Scientist: What is the target?

Colleague: The chloroplast ATP synthase epsilon chain from Eustigmatophyceae algae. The site spans strands, adjoining loops and a helical patch.

Scientist: The target sequence is: MLITTNILATNRTITNWKVKEAVLPTTTGELGILPNHSRLLTALDIGVLRIKAENNWVPIVVLDGIAEIKDNNLKIIVRQVEELSDIKIDIDQAKKELDETIENLAKSNKQNEKLLNTINLKRSLARFQALSFAQSNSN

The starting minibinder, with two helices, is: DEEREEELEEAIKELEEALEEEFFELLKAVLDFWNELEEEGNATEEEIQNLYQDFKKGFDEFISEVKKAINEILEEFEEE

Co-folded model of the target and the binder:
């Protein structure tokens, strides 16, 4: 049994993707979705969406949004997505960028700077995690 | 006046949290509209994508205006 997955983002739409399992980066933690999951609406944080298609897990960086699972239909609406092909840096550079965003947040003094730097940290962490996930499950 | 500045920072934080909640409500409205169109047999991928992009663009512009206003207020406090 498969889940029909549709992802709507400002920069990309992925439709009618038949998948075996999904792991959502919700605001309260990771949430696994299997076929016949009960109806649920949840908020998504900036993080790594993981989709099991056939025999492979596919990581997708998502910016915050929502997800609904209903009758084996998983609808995901997020600000943006970055598939692995969109991430043009290697894992070493991603780690360097993560370290830079951590430092920038630590230096933040004003609330609006803290908010922006928190978003940058979450995005860089998600990119690093996606590349790390792909490397450990590659090939 | 460090106490007054701290109260302003807290109010800004509360406003930012409220705006995140409004973003969720925007997305839920898009989702509800998407589901409605599918039930009517009238949903096209392109129409839903365009609607979302329009809503998101308007929301982002609103957020940008709010942030600009906040920065102007903060600059007045720092000036003297």
């Amino acid at each position: 049994m498969l889940i029909t997955t549709n992802i709507l983002a400002t920069n990309r739409t992925i439709t009618n993707w038949k998948v075996k399992e999904a792991v959502l980066p919700t605001t309260t933690g990771e949430l696994g979705i299997l076929p016949n999951h009960s109806r649920l609406l949840t908020a998504l944080d900036i993080g790594v969406l993981r989709i099991k298609a056939e025999n492979n897990w596919v990581p997708i960086v998502v910016l915050d949004g929502i997800a609904e699972i209903k009758d084996n239909n998983l609808k995901i609406i997020v600000r943006q997505v970055e598939e692995l092909s969109d991430i043009k840096i290697d894992i070493d550079q991603a780690k360097k960028e993560l370290d830079e965003t951590i430092e920038n947040l630590a230096k933040s003094n004003k609330q609006n700077e803290k908010l922006l730097n928190t978003i940058n940290l979450k995005r860089s962490l998600a990119r690093f995690q996606a590349l790390s996930f792909a490397q450990s499950n590659s090939n | 006046d460090e106490e007054r500045e701290e109260e302003l920072e807290e109010a800004i934080k509360e406003l930012e949290e409220a705006l995140e909640e409004e973003f969720f409500e925007l997305l839920k409205a898009v989702l509800d509209f998407w589901n409605e169109l599918e039930e009517e047999g009238n949903a096209t991928e392109e129409e839903i994508q365009n609607l979302y992009q329009d809503f998101k663009k308007g929301f982002d512009e609103f957020i940008s205006e709010v942030k600009k206003a906040i920065n102007e207020i903060l600059e007045e406090f720092e000036e003297e």

Colleague: Every structure, gain, loss and neutral effect here is a computational estimate, not a measurement. Each round edits the best design so far, and only improvements carry forward.

Scientist: What do F to D at position 23, F to M at 24 and E to F at 45 do?

Colleague: They are predicted to destabilize the complex severely, leaving no reliable pose. Binder F23 lay against target D64 and R79, and F24 against target A43 and I66, so losing both rings may matter.

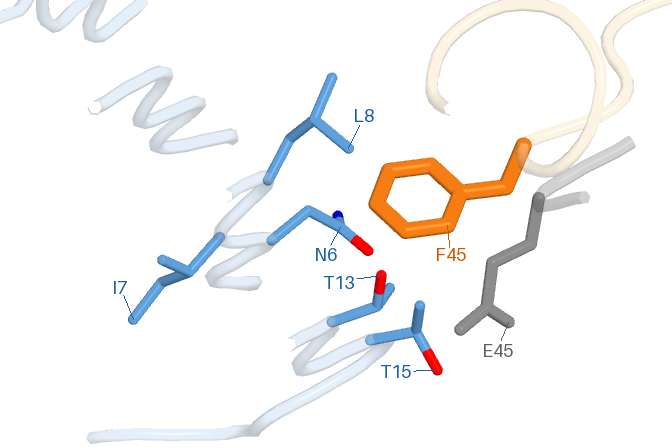
E to F at 45 near target T13 and T15, with the old side chain gray, the new orange and the target blue. Here and below, any dashes link polar atoms that lie close in one sampled model; the text goes by what most predictions agree on, which may be fewer bonds.

Scientist: Try E to R at position 6, E to D at 9, I to F at 48 and F to D at 59.

Colleague: Predicted binding is much stronger, so all four carry forward. On the second helix, F48 reaches target T13 and T15, while D59 gains a salt bridge to target R79. Both plausibly contribute, though neither is tested alone. Binder D9 keeps the hydrogen bond to target Q111's backbone, and R6 makes no lasting contact.

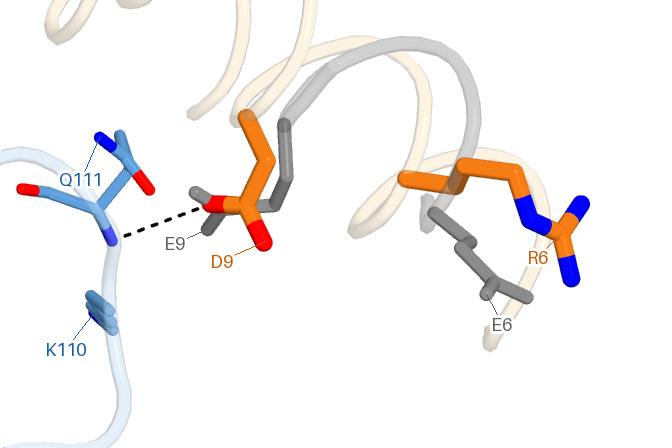
E to D at 9 and E to R at 6, with target K110 and Q111.

Scientist: And E to D at position 16, N to H at 35 and V to T at 66?

Colleague: Predicted binding is essentially unchanged, so none is kept. Binder D16 still meets target L115, and T66 stays off the interface. Binder H35 hydrogen-bonds to target E68 but drops K75, apparently at little cost.

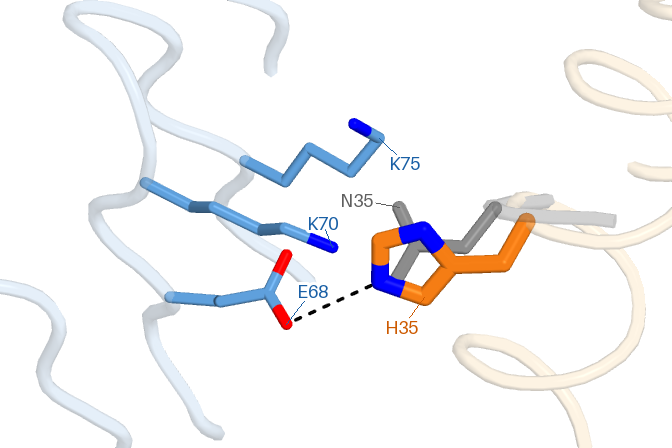
N to H at 35, with target E68 and K75.

Scientist: What about F to M at position 24, W to H at 34 and F to Y at 62?

Colleague: They are expected to hurt badly, and the binder's placement becomes uncertain. Its W34 spanned target N6, L8, K75 and I77, a surface probably too broad for histidine.

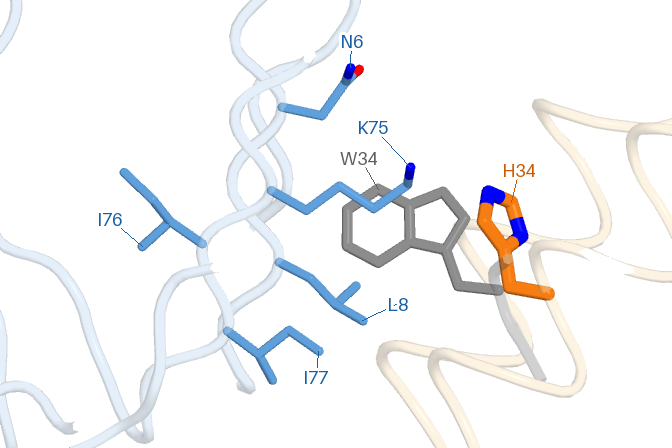
W to H at 34 on the earlier pose, with target L8, K75 and I77.

Scientist: Suppose we make F to H at position 23, F to M at 24 and F to R at 48.

Colleague: Predicted binding is far weaker. Binder M24 still meets target I66, but H23 only grazes target D64 and R79, and R48 loses target T13 and T15. Phenylalanine's nonpolar face seems better suited to both patches.

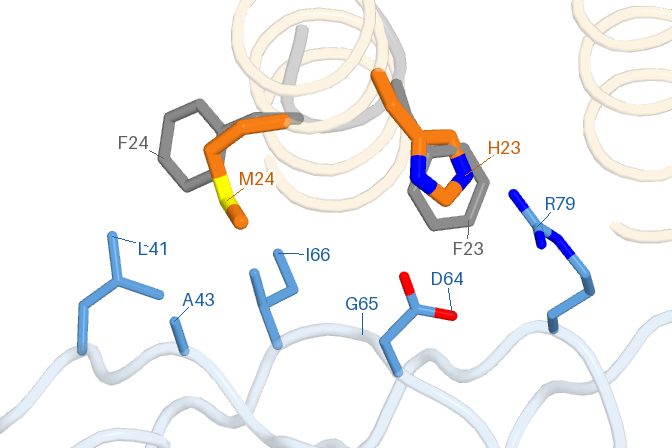
F to H at 23 and F to M at 24, with target D64, I66 and R79.

Scientist: How do E to Y at position 16, W to Q at 34 and I to E at 63 fare?

Colleague: They are predicted to diminish binding greatly. Binder Y16 keeps target L115, and position 63 was marginal anyway. The likelier culprit is Q34, which loses target L8 and merely brushes the rest of tryptophan's patch.

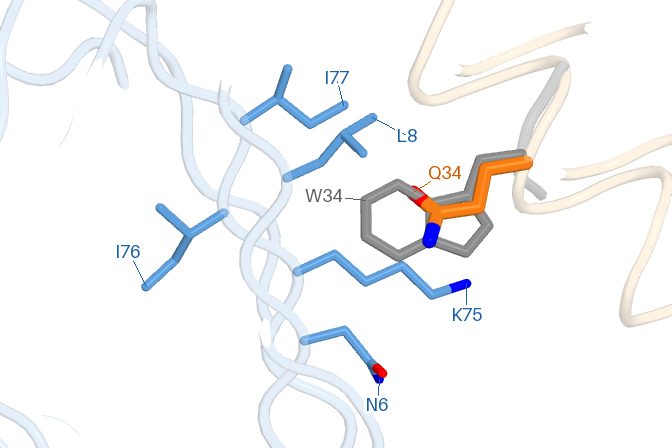
W to Q at 34, with target N6, L8, K75 and I77.

Scientist: Take E to Q at position 7, E to R at 21 and Y to R at 52.

Colleague: These are predicted to stabilize the complex, and all carry forward. Binder R52 lies along target L8, T10, R12 and T13 as tyrosine did, adds A9, and keeps the hydrogen bond to T10's backbone while losing the one to R12's. Its flexibility may suit this stretch. Binder Q7 and R21 stay off the interface but reduce negative charge, so credit is uncertain.

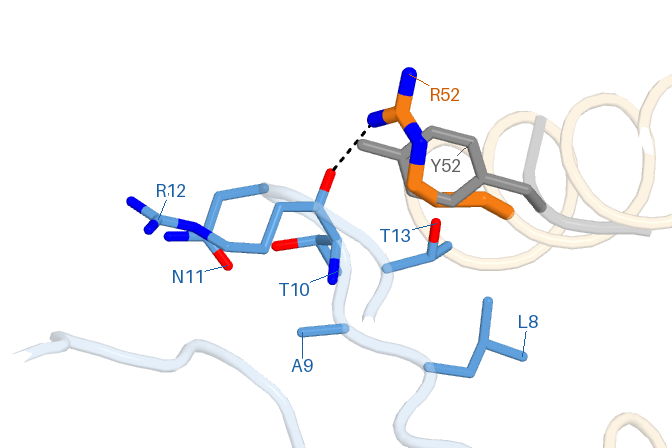
Y to R at 52, with target L8 through T13.

Scientist: What follows from F to Y at position 23, L to Y at 31, W to E at 34 and F to E at 55?

Colleague: Predicted binding is much weaker, with no dependable pose. Binder L31, W34 and F55 all covered target I77, and burying glutamates against that hydrocarbon is probably costly.

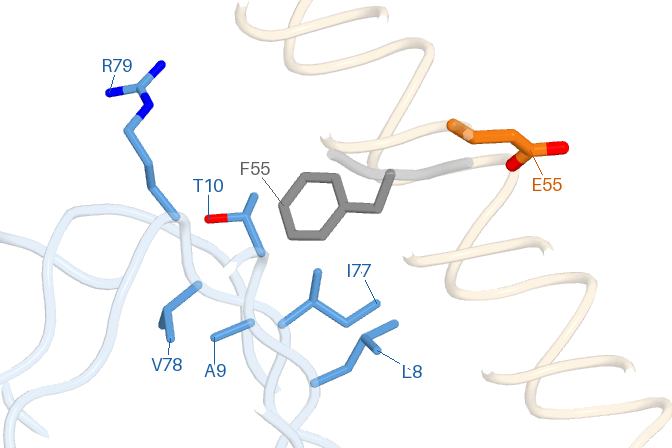
F to E at 55 on the earlier pose, with target T10, I77 and V78.

Scientist: Consider F to M at position 23, F to D at 24, L to Q at 27 and L to P at 31.

Colleague: The set is predicted to destabilize the complex sharply, and no clear arrangement emerges. Binder F24, L27 and L31 surrounded target I66. Polar replacements likely spoil that cluster, and proline may kink the first helix.

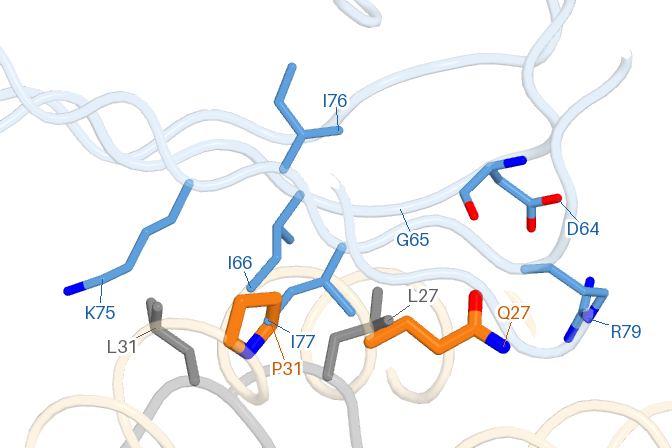
L to P at 31 and L to Q at 27 on the earlier pose, with target I66 and I77.

Scientist: And F to Y at position 23, L to R at 31, E to Y at 38 and F to I at 55?

Colleague: They are expected to hurt greatly, leaving the pose unresolved. Binder E38 formed a salt bridge with target K75, which tyrosine cannot do, and R31 could bring a repelling charge near that lysine.

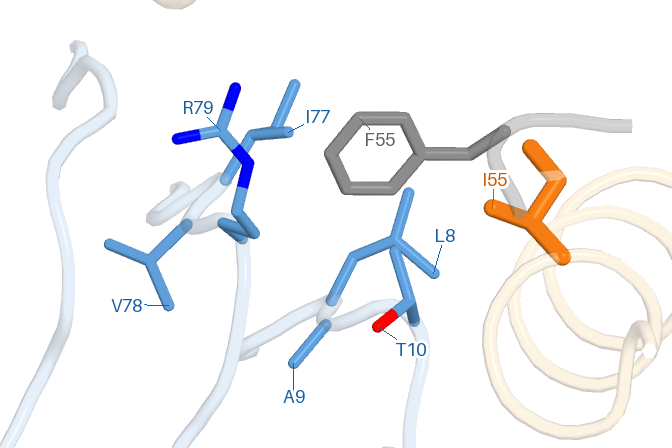
F to I at 55 on the earlier pose, with target T10, I77 and V78.

Scientist: How about F to Q at position 23, R to L at 52, K to Y at 56 and L to Q at 74?

Colleague: Predicted binding is far weaker, without a trustworthy pose. Binder R52 and K56 both met target T10, and leucine's side chain cannot replace arginine's hydrogen bond. Losing binder F23 may also contribute.

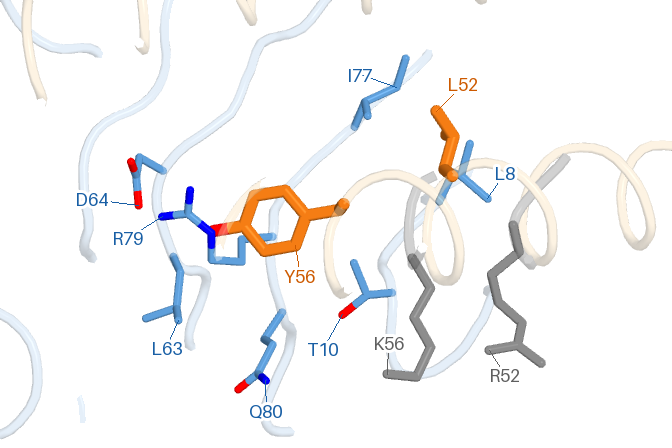
R to L at 52 and K to Y at 56 on the earlier pose, with target L8, T10 and R79.

Scientist: Try L to Y at position 27, E to P at 45 and Q to E at 49.

Colleague: They are predicted to diminish binding. Binder Y27 keeps leucine's contacts and adds a hydrogen bond to target D64, but E49 loses the one to target T13. The second helix may be loosening, perhaps aggravated by proline.

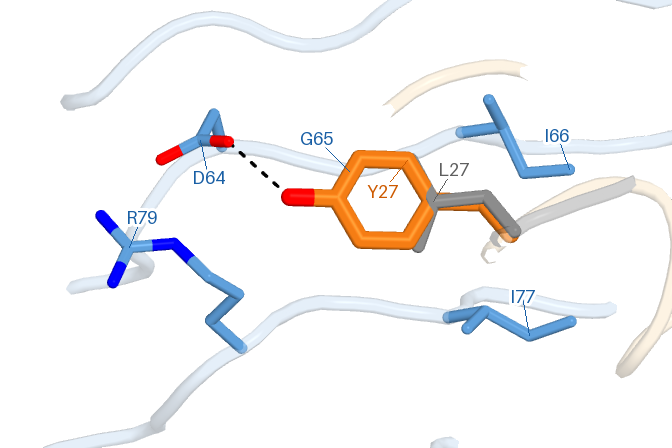
L to Y at 27, with target D64, I66 and I77.

Scientist: What about L to A at position 27, N to Q at 35, Q to S at 49 and D to S at 59?

Colleague: Predicted binding is substantially weaker. Binder A27 loses target G65 and I77, S49 loses target T13, and S59 gives up the bridge to target R79. These shorter side chains probably leave gaps. Binder Q35 switches from target K75 to E68.

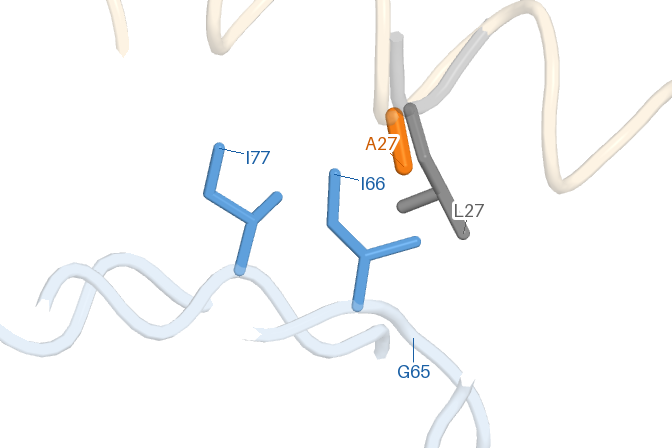
L to A at 27, with target G65, I66 and I77.

Scientist: Take D to P at position 9, L to K at 27, F to M at 55 and D to N at 59.

Colleague: These are expected to hurt considerably. Binder K27 gains a salt bridge to target D64, but neutral N59 loses the one to target R79. Binder P9 lets go of target Q111, and M55 trades target V78 for L8. The new bridge apparently cannot compensate.

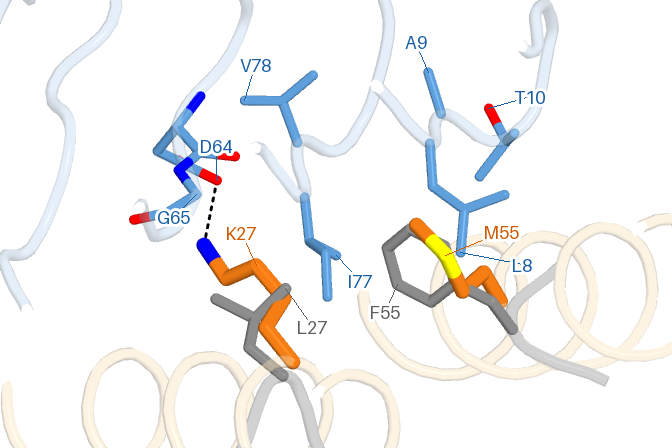
F to M at 55 and L to K at 27, with target L8, D64 and I77.

Scientist: What do F to L at position 24, K to T at 28 and E to D at 45 do?

Colleague: Predicted binding holds about level, and they are set aside. Binder L24 only skims target I66, T28 leaves target L41, and D45 loses already faint contacts. These positions look peripheral, so position 24 may not explain the earlier losses.

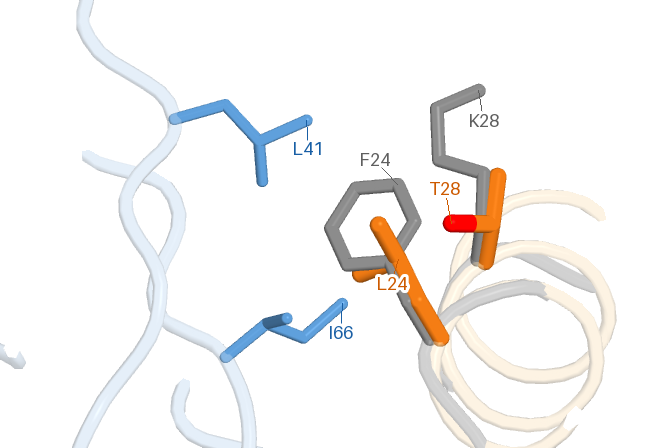
F to L at 24 and K to T at 28, with target L41 and I66.

Scientist: And F to E at position 23, K to L at 28 and E to G at 45?

Colleague: They are predicted to destabilize the complex strongly. Binder E23 bridges to target R79 but sits near negatively charged target D64. Since binder positions 28 and 45 just tolerated change, replacing the ring is the main suspect, though glycine could also weaken the helix.

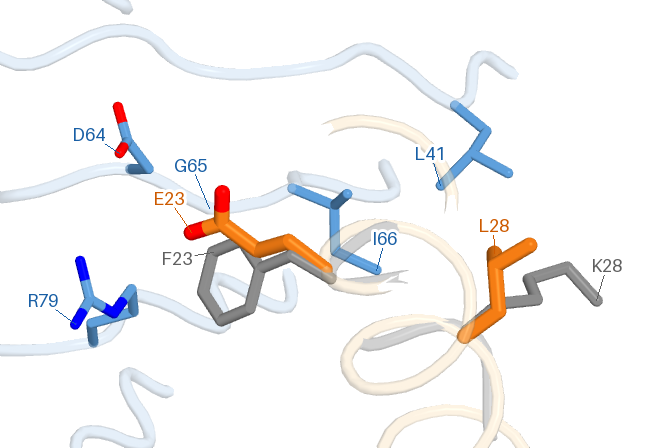
F to E at 23 and K to L at 28, with target L41, D64 and R79.

Scientist: Consider F to R at position 24, E to W at 38 and K to L at 56.

Colleague: Predicted binding is much weaker, and the pose is unreliable. Binder W38 cannot keep the salt bridge to target K75, and R24 would put charge beside nonpolar target I66. Either could matter.

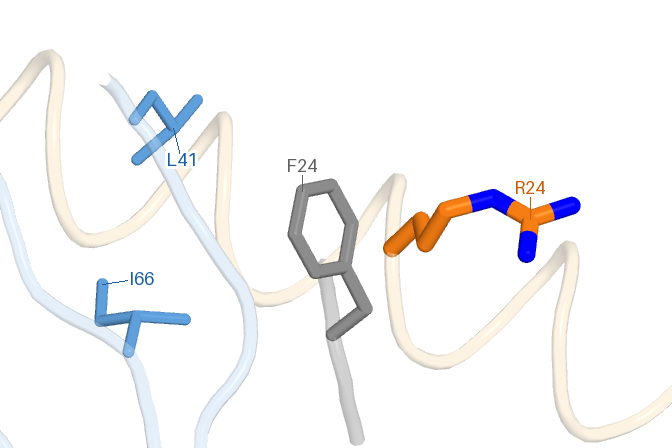
F to R at 24 on the earlier pose, with target L41 and I66.

Scientist: How do L to M at position 27, F to Y at 48 and L to M at 51 fare?

Colleague: They are expected to hurt. Both binder methionines keep leucine's contacts, but Y48 loses target L8 and T13, retaining only T15. Its hydroxyl may displace the ring.

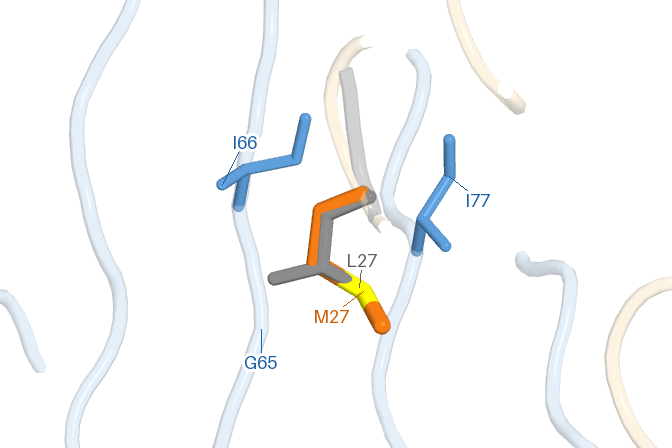
L to M at 27, with target G65, I66 and I77.

Scientist: Which design is best overall?

Colleague: The one carrying the edits of rounds two and seven, with much stronger predicted binding than the start: DEERERQLDEAIKELEEALEREFFELLKAVLDFWNELEEEGNATEEEFQNLRQDFKKGDDEFISEVKKAINEILEEFEEE

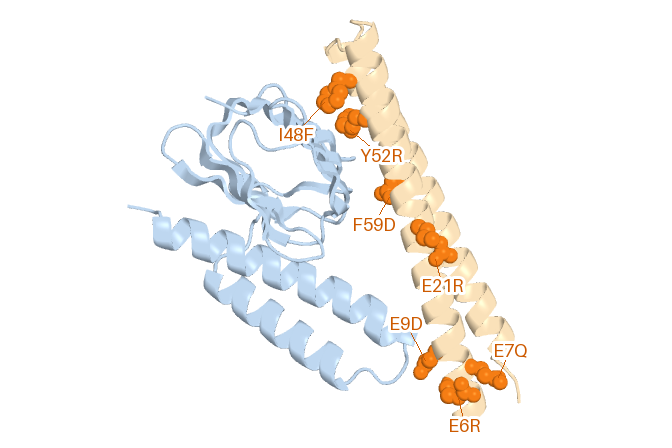
The final complex, with the target pale blue, the binder pale orange and changed side chains as orange spheres.

Scientist: So what does this target want?

Colleague: The predictions favor a nonpolar core: binder L27, L31, W34 and F55 around target I66 and I77, F23 against target D64 and R79, and F48 over target L8, T13 and T15. Around it, they favor acidic side chains at binder 38 and 59 for target K75 and R79, with binder R52 and Q49 hydrogen-bonding to target T10 and T13. Binder positions 24, 28, 35 and 45 accept some change. Although edits are only tested in groups, the predictions argue against shrinking or charging the core, removing those salt bridges and putting proline in the helices.